User: My starting design is a nanobody against small ubiquitin-related modifier (SUMO) from Ditrysia.

Target: MSDEKKGESEHINLKVLGQDNAIVQFKIKKHTPLRKLMNAYCDRAGLSMQVVRFRFDGQPINENDTPTSLEMEEGDTIEVYQQQTGGAPLV

Starting binder: EVQLVESGGGLVQPGRSLTLSCAASGFTESNPNMGWYRQAPGKQRELVAAISVELIEQADSVKGRFTISRDNAKNSIYLQMNSLRPEDTALYYCAARDKRIGYTYWGQGTQVTVSS

Predicted structure:
């Protein structure tokens, strides 16, 4: 049982886990800035990039990070959190 | 003016395959973000899969069964739907986003019914 062959692909499949526990699948090139993924997620979810954070392994994802620069592997999960702005809560 | 025309829906048995097509016209942007959404009776419209220049986005529930693709020469996108289940029964809509004005255009939809 060992046909998990994969690996040389230019693309990687990632999961994005929202606070509602919903998962969205993304297929993206390993050298593409994750800004593209974050923008796509926010557009679909109707969220502003200013009010959400994206994290991988507990670390914030910066706009120019790539799957390669963060050493992501096939099937890895990005977590999305809403961020409170200034001193006023958004509800 | 922008028009999206879906085709390829139908009645099929569980486990079978269908290919949906969406022909787009009237876009001034090259490579607009496009995708497939579906709506079952009494439910909200949900993303099935979307394609842009940079990435593909898809619902977790169709991972490994459905594949979105694009043919820029024909201004068309496709949805290959394999291993169809009764739960996939829905009206499938093509959508395209004009990022310059922030509008999403919708087709009329094509019905997919998966039933014994």
């Amino acid at each position: 049982m060992s046909d998990e062959k994969k690996g040389e692909s230019e693309h990687i499949n990632l999961k994005v886990l929202g606070q509602d526990n919903a998962i969205v699948q993304f297929k993206i090139k390993k050298h593409t800035p994750l800004r593209k993924l974050m923008n796509a997620y926010c557009d679909r979810a109707g969220l502003s990039m200013q009010v959400v954070r994206f994290r991988f392994d507990g670390q914030p994802i910066n706009e120019n990070d790539t799957p390669t620069s963060l050493e992501m592997e096939e099937g890895d999960t990005i977590e999305v959190y809403q961020q409170q702005t200034g001193g006023a809560p958004l509800v | 003016e922008v028009q999206l025309v879906e085709s390829g829906g139908g009645l099929v048995q569980p486990g079978r395959s269908l290919t949906l097509s969406c022909a787009a016209s009237g876009f001034t942007e090259s490579n607009p973000n496009m995708g497939w959404y579906r709506q079952a009776p009494g439910k909200q419209r949900e993303l099935v899969a979307a394609i842009s220049v940079e990435l593909i986005e898809q619902a977790d529930s169709v991972k490994g069964r459905f594949t979105i693709s694009r043919d820029n020469a024909k201004n068309s996108i496709y949805l290959q739907m394999n291993s169809l289940r009764p739960e996939d029964t829905a009206l499938y809509y093509c959508a395209a986003r004009d990022k310059r004005i922030g509008y999403t255009y919708w087709g009329q939809g094509t019905q997919v019914t998966v039933s014994s």

How does it sit on the target?

Model: All structures and outcomes here are computed predictions, untested by experiment. Numbering is sequential along each chain and follows no antibody scheme.

The binder's CDR2 loop lies along a target strand, with Ile56 and Gln58 making backbone hydrogen bonds to target Lys27 and Gln25. Binder Leu55 nestles between that strand and a helix, against target Phe26, Ile28, Lys36, Leu37 and Ala40. On either side, binder Glu54 and Glu57 form salt bridges with target Lys36 and Arg44. The binder's framework adds contacts through Leu47, Asp60 and Lys63.

User: Call the best design at each point the parent. Is the substitution Leu55Tyr bad news for binding?

Model: Yes, it is predicted to be very bad news. Leucine fits among largely nonpolar target side chains, whereas the mutant has no reliable placement. Tyrosine's bulky ring probably suits that space poorly.

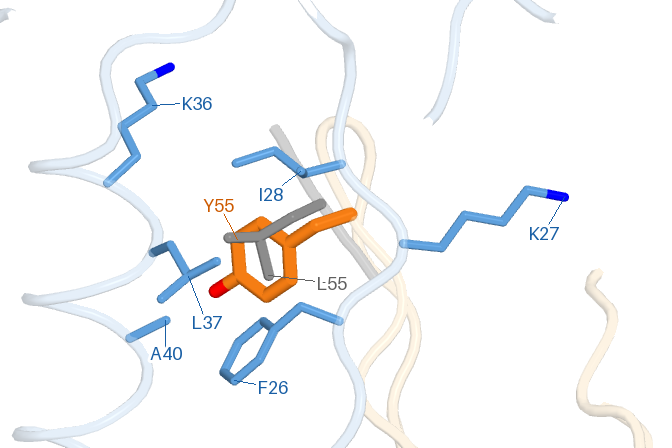
Leu55Tyr is shown with the old side chain gray, the new one orange, and target residues including Phe26, Ile28 and Leu37 blue. Here and below, any dashes link polar atoms that lie close in one sampled model; the text goes by what most predictions agree on, which may be fewer bonds.

User: Where does Glu54Asp stand relative to the parent?

Model: Ahead in predicted binding, so it is carried forward. Aspartate keeps the packing and salt bridge with target Lys36, and binder Lys63 gains a hydrogen bond to target Gln25. The shorter acid may hold the same charge pair with less flexibility to lose.

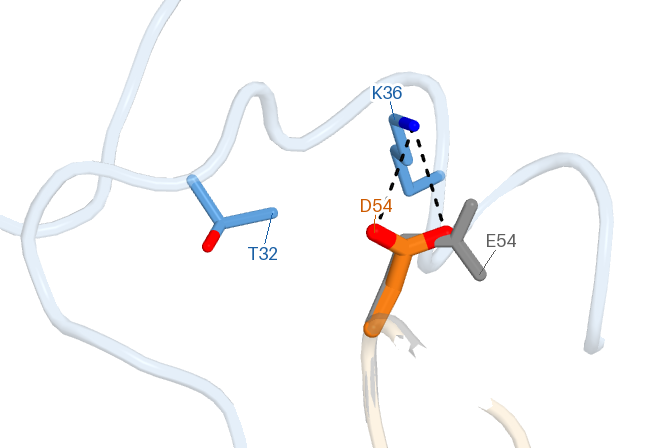
Glu54Asp appears beside target Thr32 and Lys36.

User: Is Val53Pro with Arg97Glu harmful or helpful to the complex?

Model: Helpful, as modelled, and both join the parent. Binder position 53 has no stable target contact before or after, while position 97, in CDR3, gives up its salt bridge to target Asp43. These contacts don't explain the gain, and neither substitution can be credited alone.

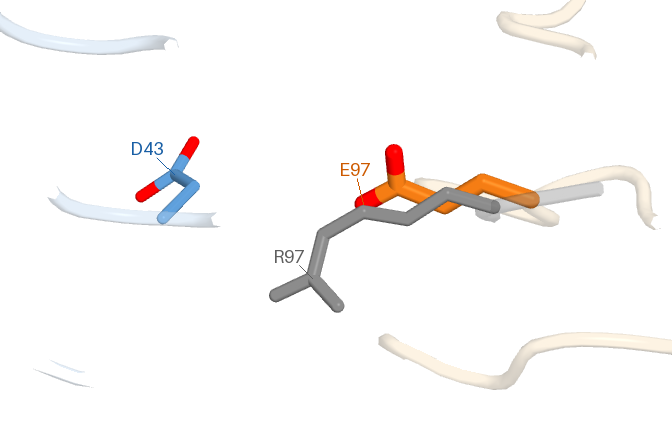
Arg97Glu is drawn with target Asp43.

User: Is Tyr103Lys bad news?

Model: Yes, predicted binding weakens, so tyrosine stays. Neither residue at this CDR3 position steadily touches the target, but binder Tyr37 loses a hydrogen bond to target Arg44, suggesting an indirect effect.

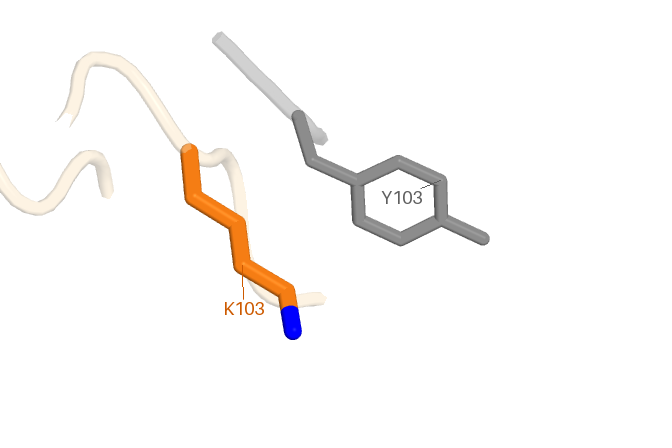
Tyr103Lys is shown with no target residue near enough to draw.

User: Where does the mutant with Glu57Phe and Gln58Leu stand?

Model: Far behind the parent in the predictions. Binder Glu57 rests against target Val24 and Phe26 and pairs with Arg44, while binder Gln58 bonds to the target strand's backbone. The mutant cannot be placed with confidence. Losing the charge pair may contribute, though the substitutions aren't separated here.

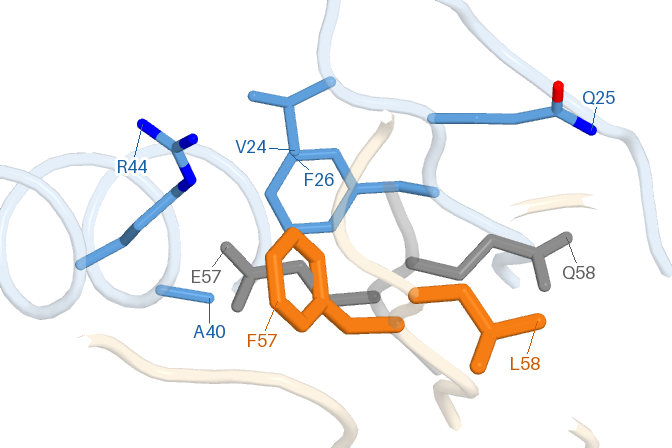
Glu57Phe and Gln58Leu appear with target Val24, Gln25, Phe26 and Arg44.

User: Does Gln58His alone help or harm?

Model: It is predicted to do great harm. The parent's hydrogen bond to target Gln25 gives way to an uncertain binding arrangement. That bond uses the backbone, which histidine also has, so the contact doesn't explain why glutamine is preferred.

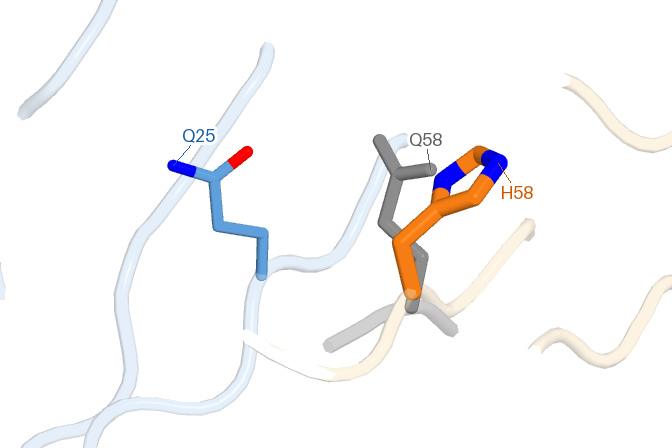
Gln58His is shown beside target Gln25.

User: Is Leu55Trp bad news for binding?

Model: Yes, the expected loss is large. Leucine's fit between the target's strand and helix is replaced by no dependable pose at all. As with tyrosine, the pocket seems ill suited to a large, rigid ring.

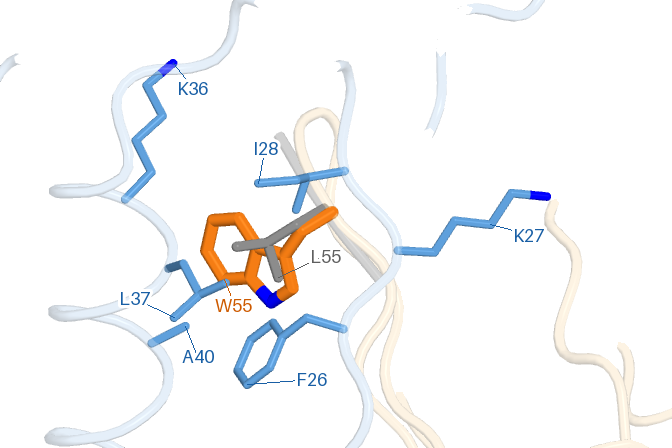
Leu55Trp is drawn among target Phe26, Ile28, Lys36, Leu37 and Ala40.

User: How does Asp54Gln with Glu57Ile compare with the parent?

Model: It falls far behind in modelled binding, with no settled position on the target. The substitutions remove the acids that pair with target Lys36 and Arg44, a plausible cause, although each one's share is unknown.

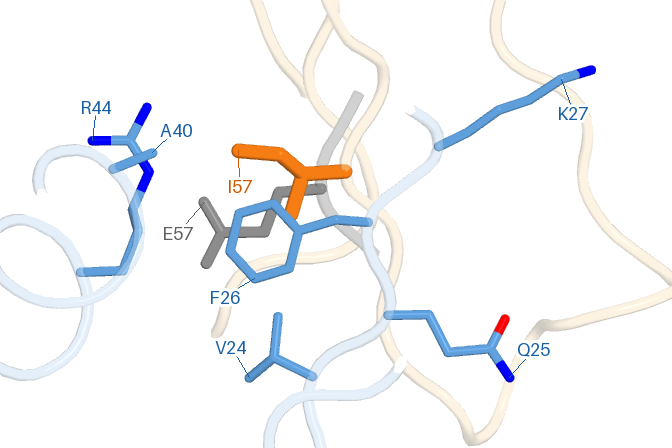
Glu57Ile appears with target Val24, Phe26 and Arg44.

User: Is Leu55Trp with Glu57Trp helpful or harmful?

Model: Very harmful, by prediction. The pocket leucine and the acid facing target Arg44 both become bulky aromatics, and no convincing complex emerges. Leu55Trp already does badly alone, so this says little about Glu57Trp.

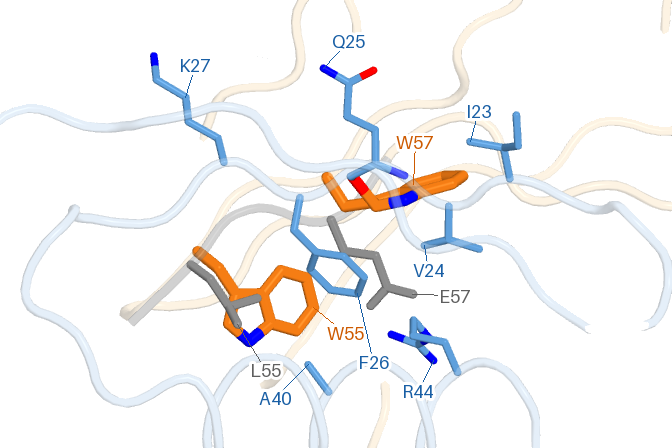
Leu55Trp and Glu57Trp are shown with target Val24, Phe26, Ala40 and Arg44.

User: Is combining Asp54Gln and Leu55Lys bad news?

Model: Yes, computed binding is far worse, and the placement is unreliable. The acid paired with target Lys36 is gone, and a positive charge replaces leucine next to that same lysine. Both charge repulsion and the cost of burying a charge could contribute.

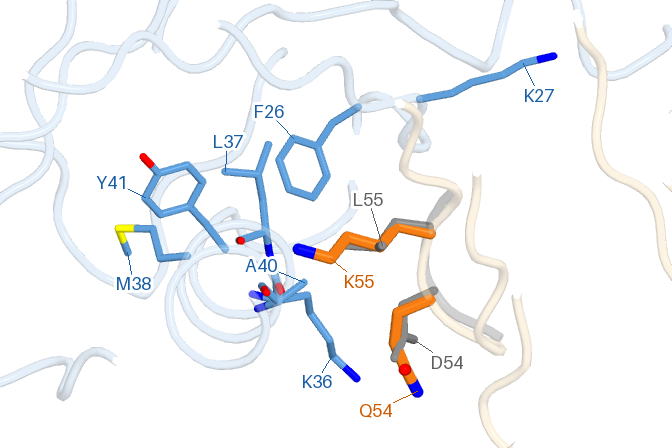
Leu55Lys and Asp54Gln are laid onto the parent's pose near target Phe26, Lys36 and Leu37.

User: Where does Leu55Glu stand?

Model: Far behind the parent, as predicted, with no trustworthy pose. Although target Lys36 is nearby, leucine's other target partners, Phe26, Ile28, Leu37 and Ala40, are nonpolar. They probably offer a carboxylate little in return for leaving water.

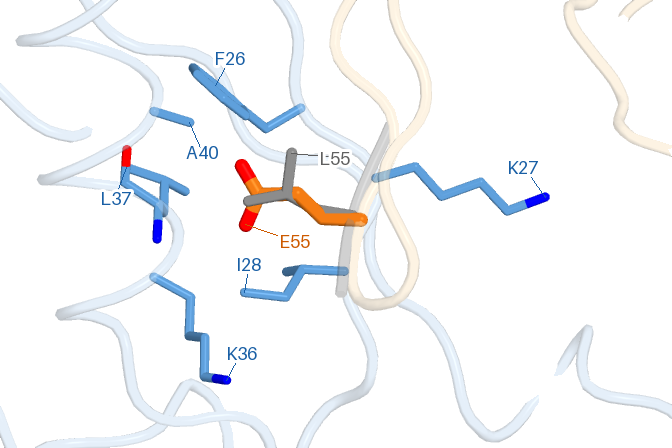
Leu55Glu is overlaid on the parent's pose among target Phe26, Ile28, Lys36 and Leu37.

User: Do Ala50Glu and Ile56Phe together help or harm?

Model: They harm the modelled complex greatly, leaving its geometry uncertain. In the parent, Ala50 only grazes target Arg44, and Ile56 lies against target Lys27. Either larger side chain might crowd the interface, so adding an acid near an arginine guarantees nothing.

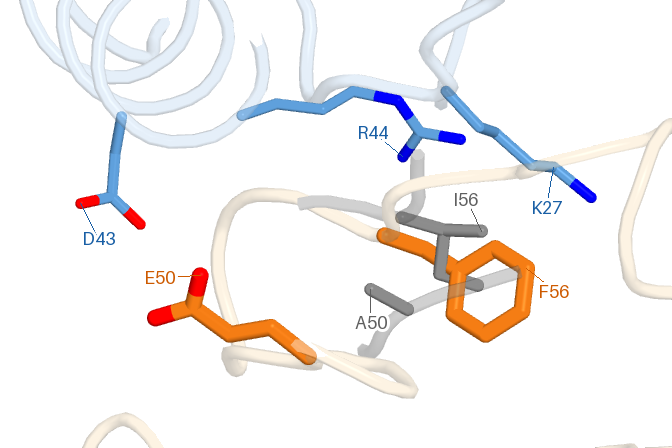
Ile56Phe and Ala50Glu appear with target Lys27, Asp43 and Arg44.

User: Is Leu55Ile with Gln58Phe bad news?

Model: Yes, predicted binding drops sharply, though the mutant still docks. Binder Ile55 stays in the pocket but loses target Ala40. Binder Phe58 keeps the backbone bond and leans on target Gln25 and Phe26, while binder Glu57 stops packing against target Arg44. Isoleucine branches nearer the backbone and may fill the pocket less well, but the phenylalanine could also be responsible.

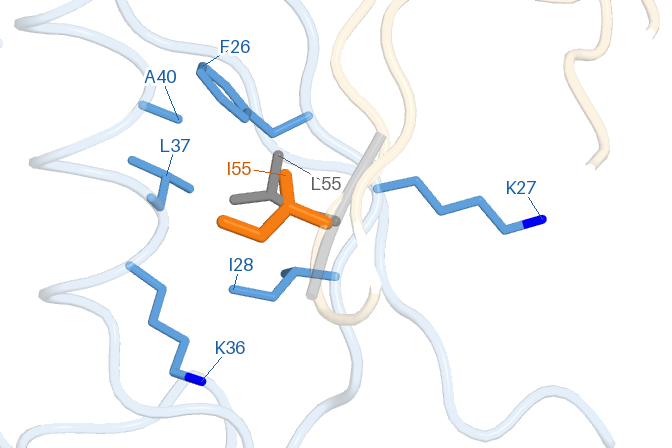
Leu55Ile is drawn with target Phe26, Ile28, Lys36, Leu37 and Ala40.

User: Where does Ile56Tyr with Glu57Leu stand against the parent?

Model: Far behind in expected binding. The parent's residues engage target Lys27 and Arg44, whereas the mutant finds no clear seat. This fits a need for the acid at binder position 57, without isolating it.

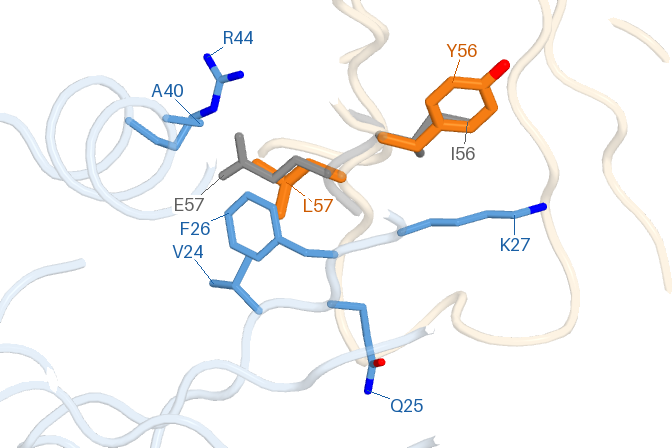
Glu57Leu and Ile56Tyr are laid onto the parent's pose beside target Phe26, Lys27 and Arg44.

User: Is Glu29Ile with Asn33Val harmful or helpful?

Model: Helpful in the predictions, and both are carried forward. Neither of these CDR1 positions has a lasting target contact before or after, but binder Glu97 gains a salt bridge to target Arg44. The pair may act indirectly by changing how the loops settle.

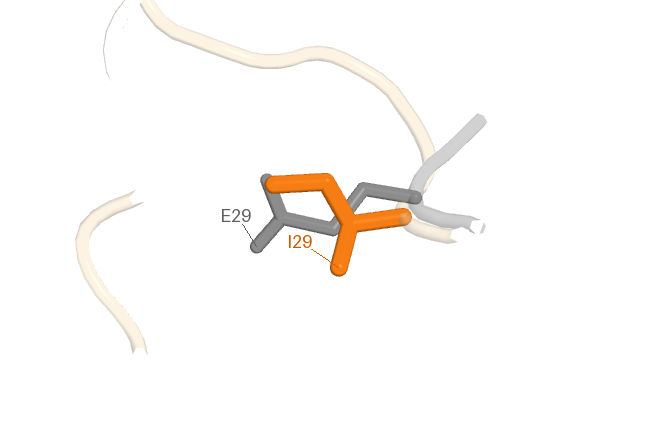
Glu29Ile is shown with no target residue within drawing range.

User: Is Ile56Leu with Glu97Arg bad news?

Model: Yes, modelled binding is much weaker. Binder Leu56 retains the contacts with target Lys27, and binder Gln58 gains packing on target Gln25. However, binder position 97 switches its salt bridge from target Arg44 to Asp43, binder Lys99 loses its own bridge to that aspartate, and binder Glu57 loses packing against target Arg44. The rearranged charges are a plausible cause, though leucine's part can't be excluded.

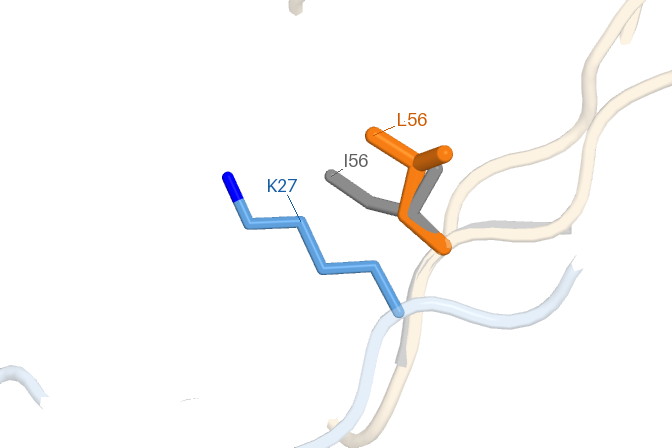
Ile56Leu appears beside target Lys27.

User: Where does Leu55Phe with Ile56Met stand?

Model: Far behind the parent in computed binding. Binder Phe55 touches target Phe26, Ile28 and Ala40 but loses Lys36 and Leu37. Binder Met56 keeps the contacts with target Lys27, and binder Gln58 gains packing on target Gln25, but binder Glu97 now sits near the like-charged target Asp43. Poorer pocket fit and repulsion may both matter.

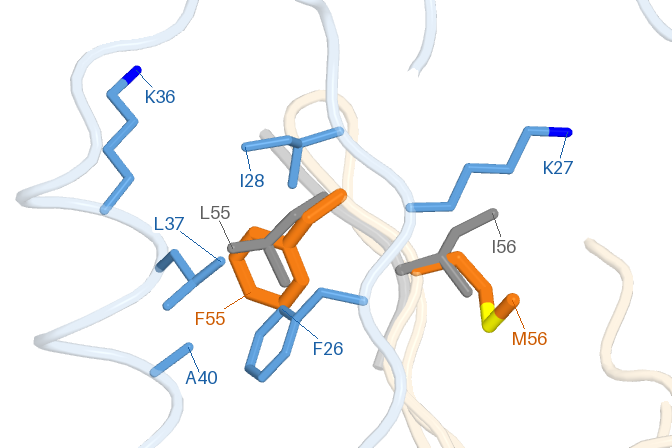
Leu55Phe and Ile56Met are shown with target Phe26, Lys27, Ile28 and Ala40.

User: Does Asp54Asn with Leu55Arg help or harm?

Model: The predicted harm is large, with no credible docking. Asparagine resembles aspartate but cannot form the salt bridge to target Lys36, and arginine brings bulk and charge to leucine's pocket. Either could account for the loss.

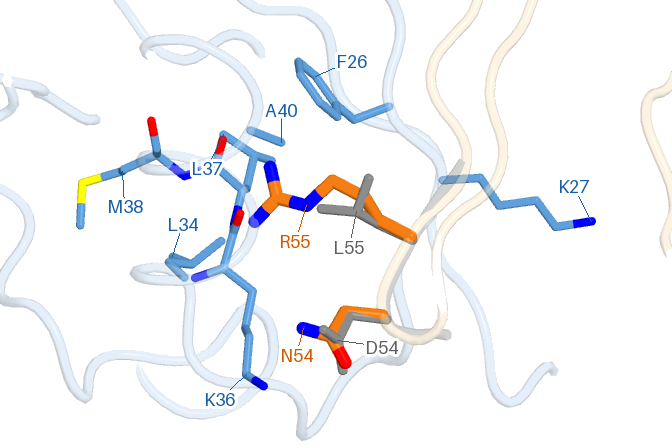
Leu55Arg and Asp54Asn are overlaid on the parent's pose near target Phe26, Lys36 and Leu37.

User: Which design is best overall, and what does this target want from a binder?

Model: The best carries Glu29Ile, Asn33Val, Val53Pro, Glu54Asp and Arg97Glu. It is predicted to bind far better than the start, with a confidently modelled interface.

Final binder: EVQLVESGGGLVQPGRSLTLSCAASGFTISNPVMGWYRQAPGKQRELVAAISPDLIEQADSVKGRFTISRDNAKNSIYLQMNSLRPEDTALYYCAAEDKRIGYTYWGQGTQVTVSS

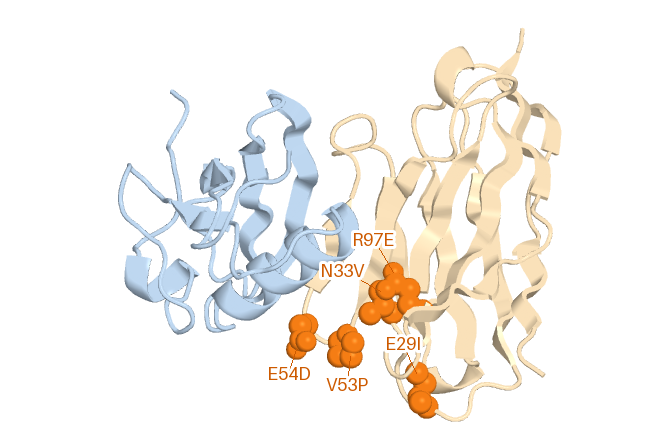
The final complex shows the target in pale blue and the binder in pale orange, with side chains that differ from the start as orange spheres.

The predictions favor a CDR2 that pairs with the target strand through Ile56 and Gln58 and sets Leu55 between strand and helix. That pocket appears to want a medium-sized nonpolar side chain with leucine's shape. Glutamine is preferred over histidine at binder position 58, while the case for Ile56 rests only on combined substitutions.

Around this core, they favor complementary charges: binder Asp54, in preference to glutamate, for target Lys36; binder Glu57 and Glu97 for target Arg44; and binder Lys99 for target Asp43. Of these, only position 54 is varied alone. Framework residues complete the interface, with binder Tyr37 and Leu47 at target Arg44, and binder Asp60 and Lys63 at target Gln25.

The predictions argue against aromatic or charged residues at binder position 55, and against combinations that remove the flanking acids. Positions without direct contact also deserve attention: Tyr103 is preferred over lysine, and the CDR1 pair Ile29 and Val33 improves predicted binding.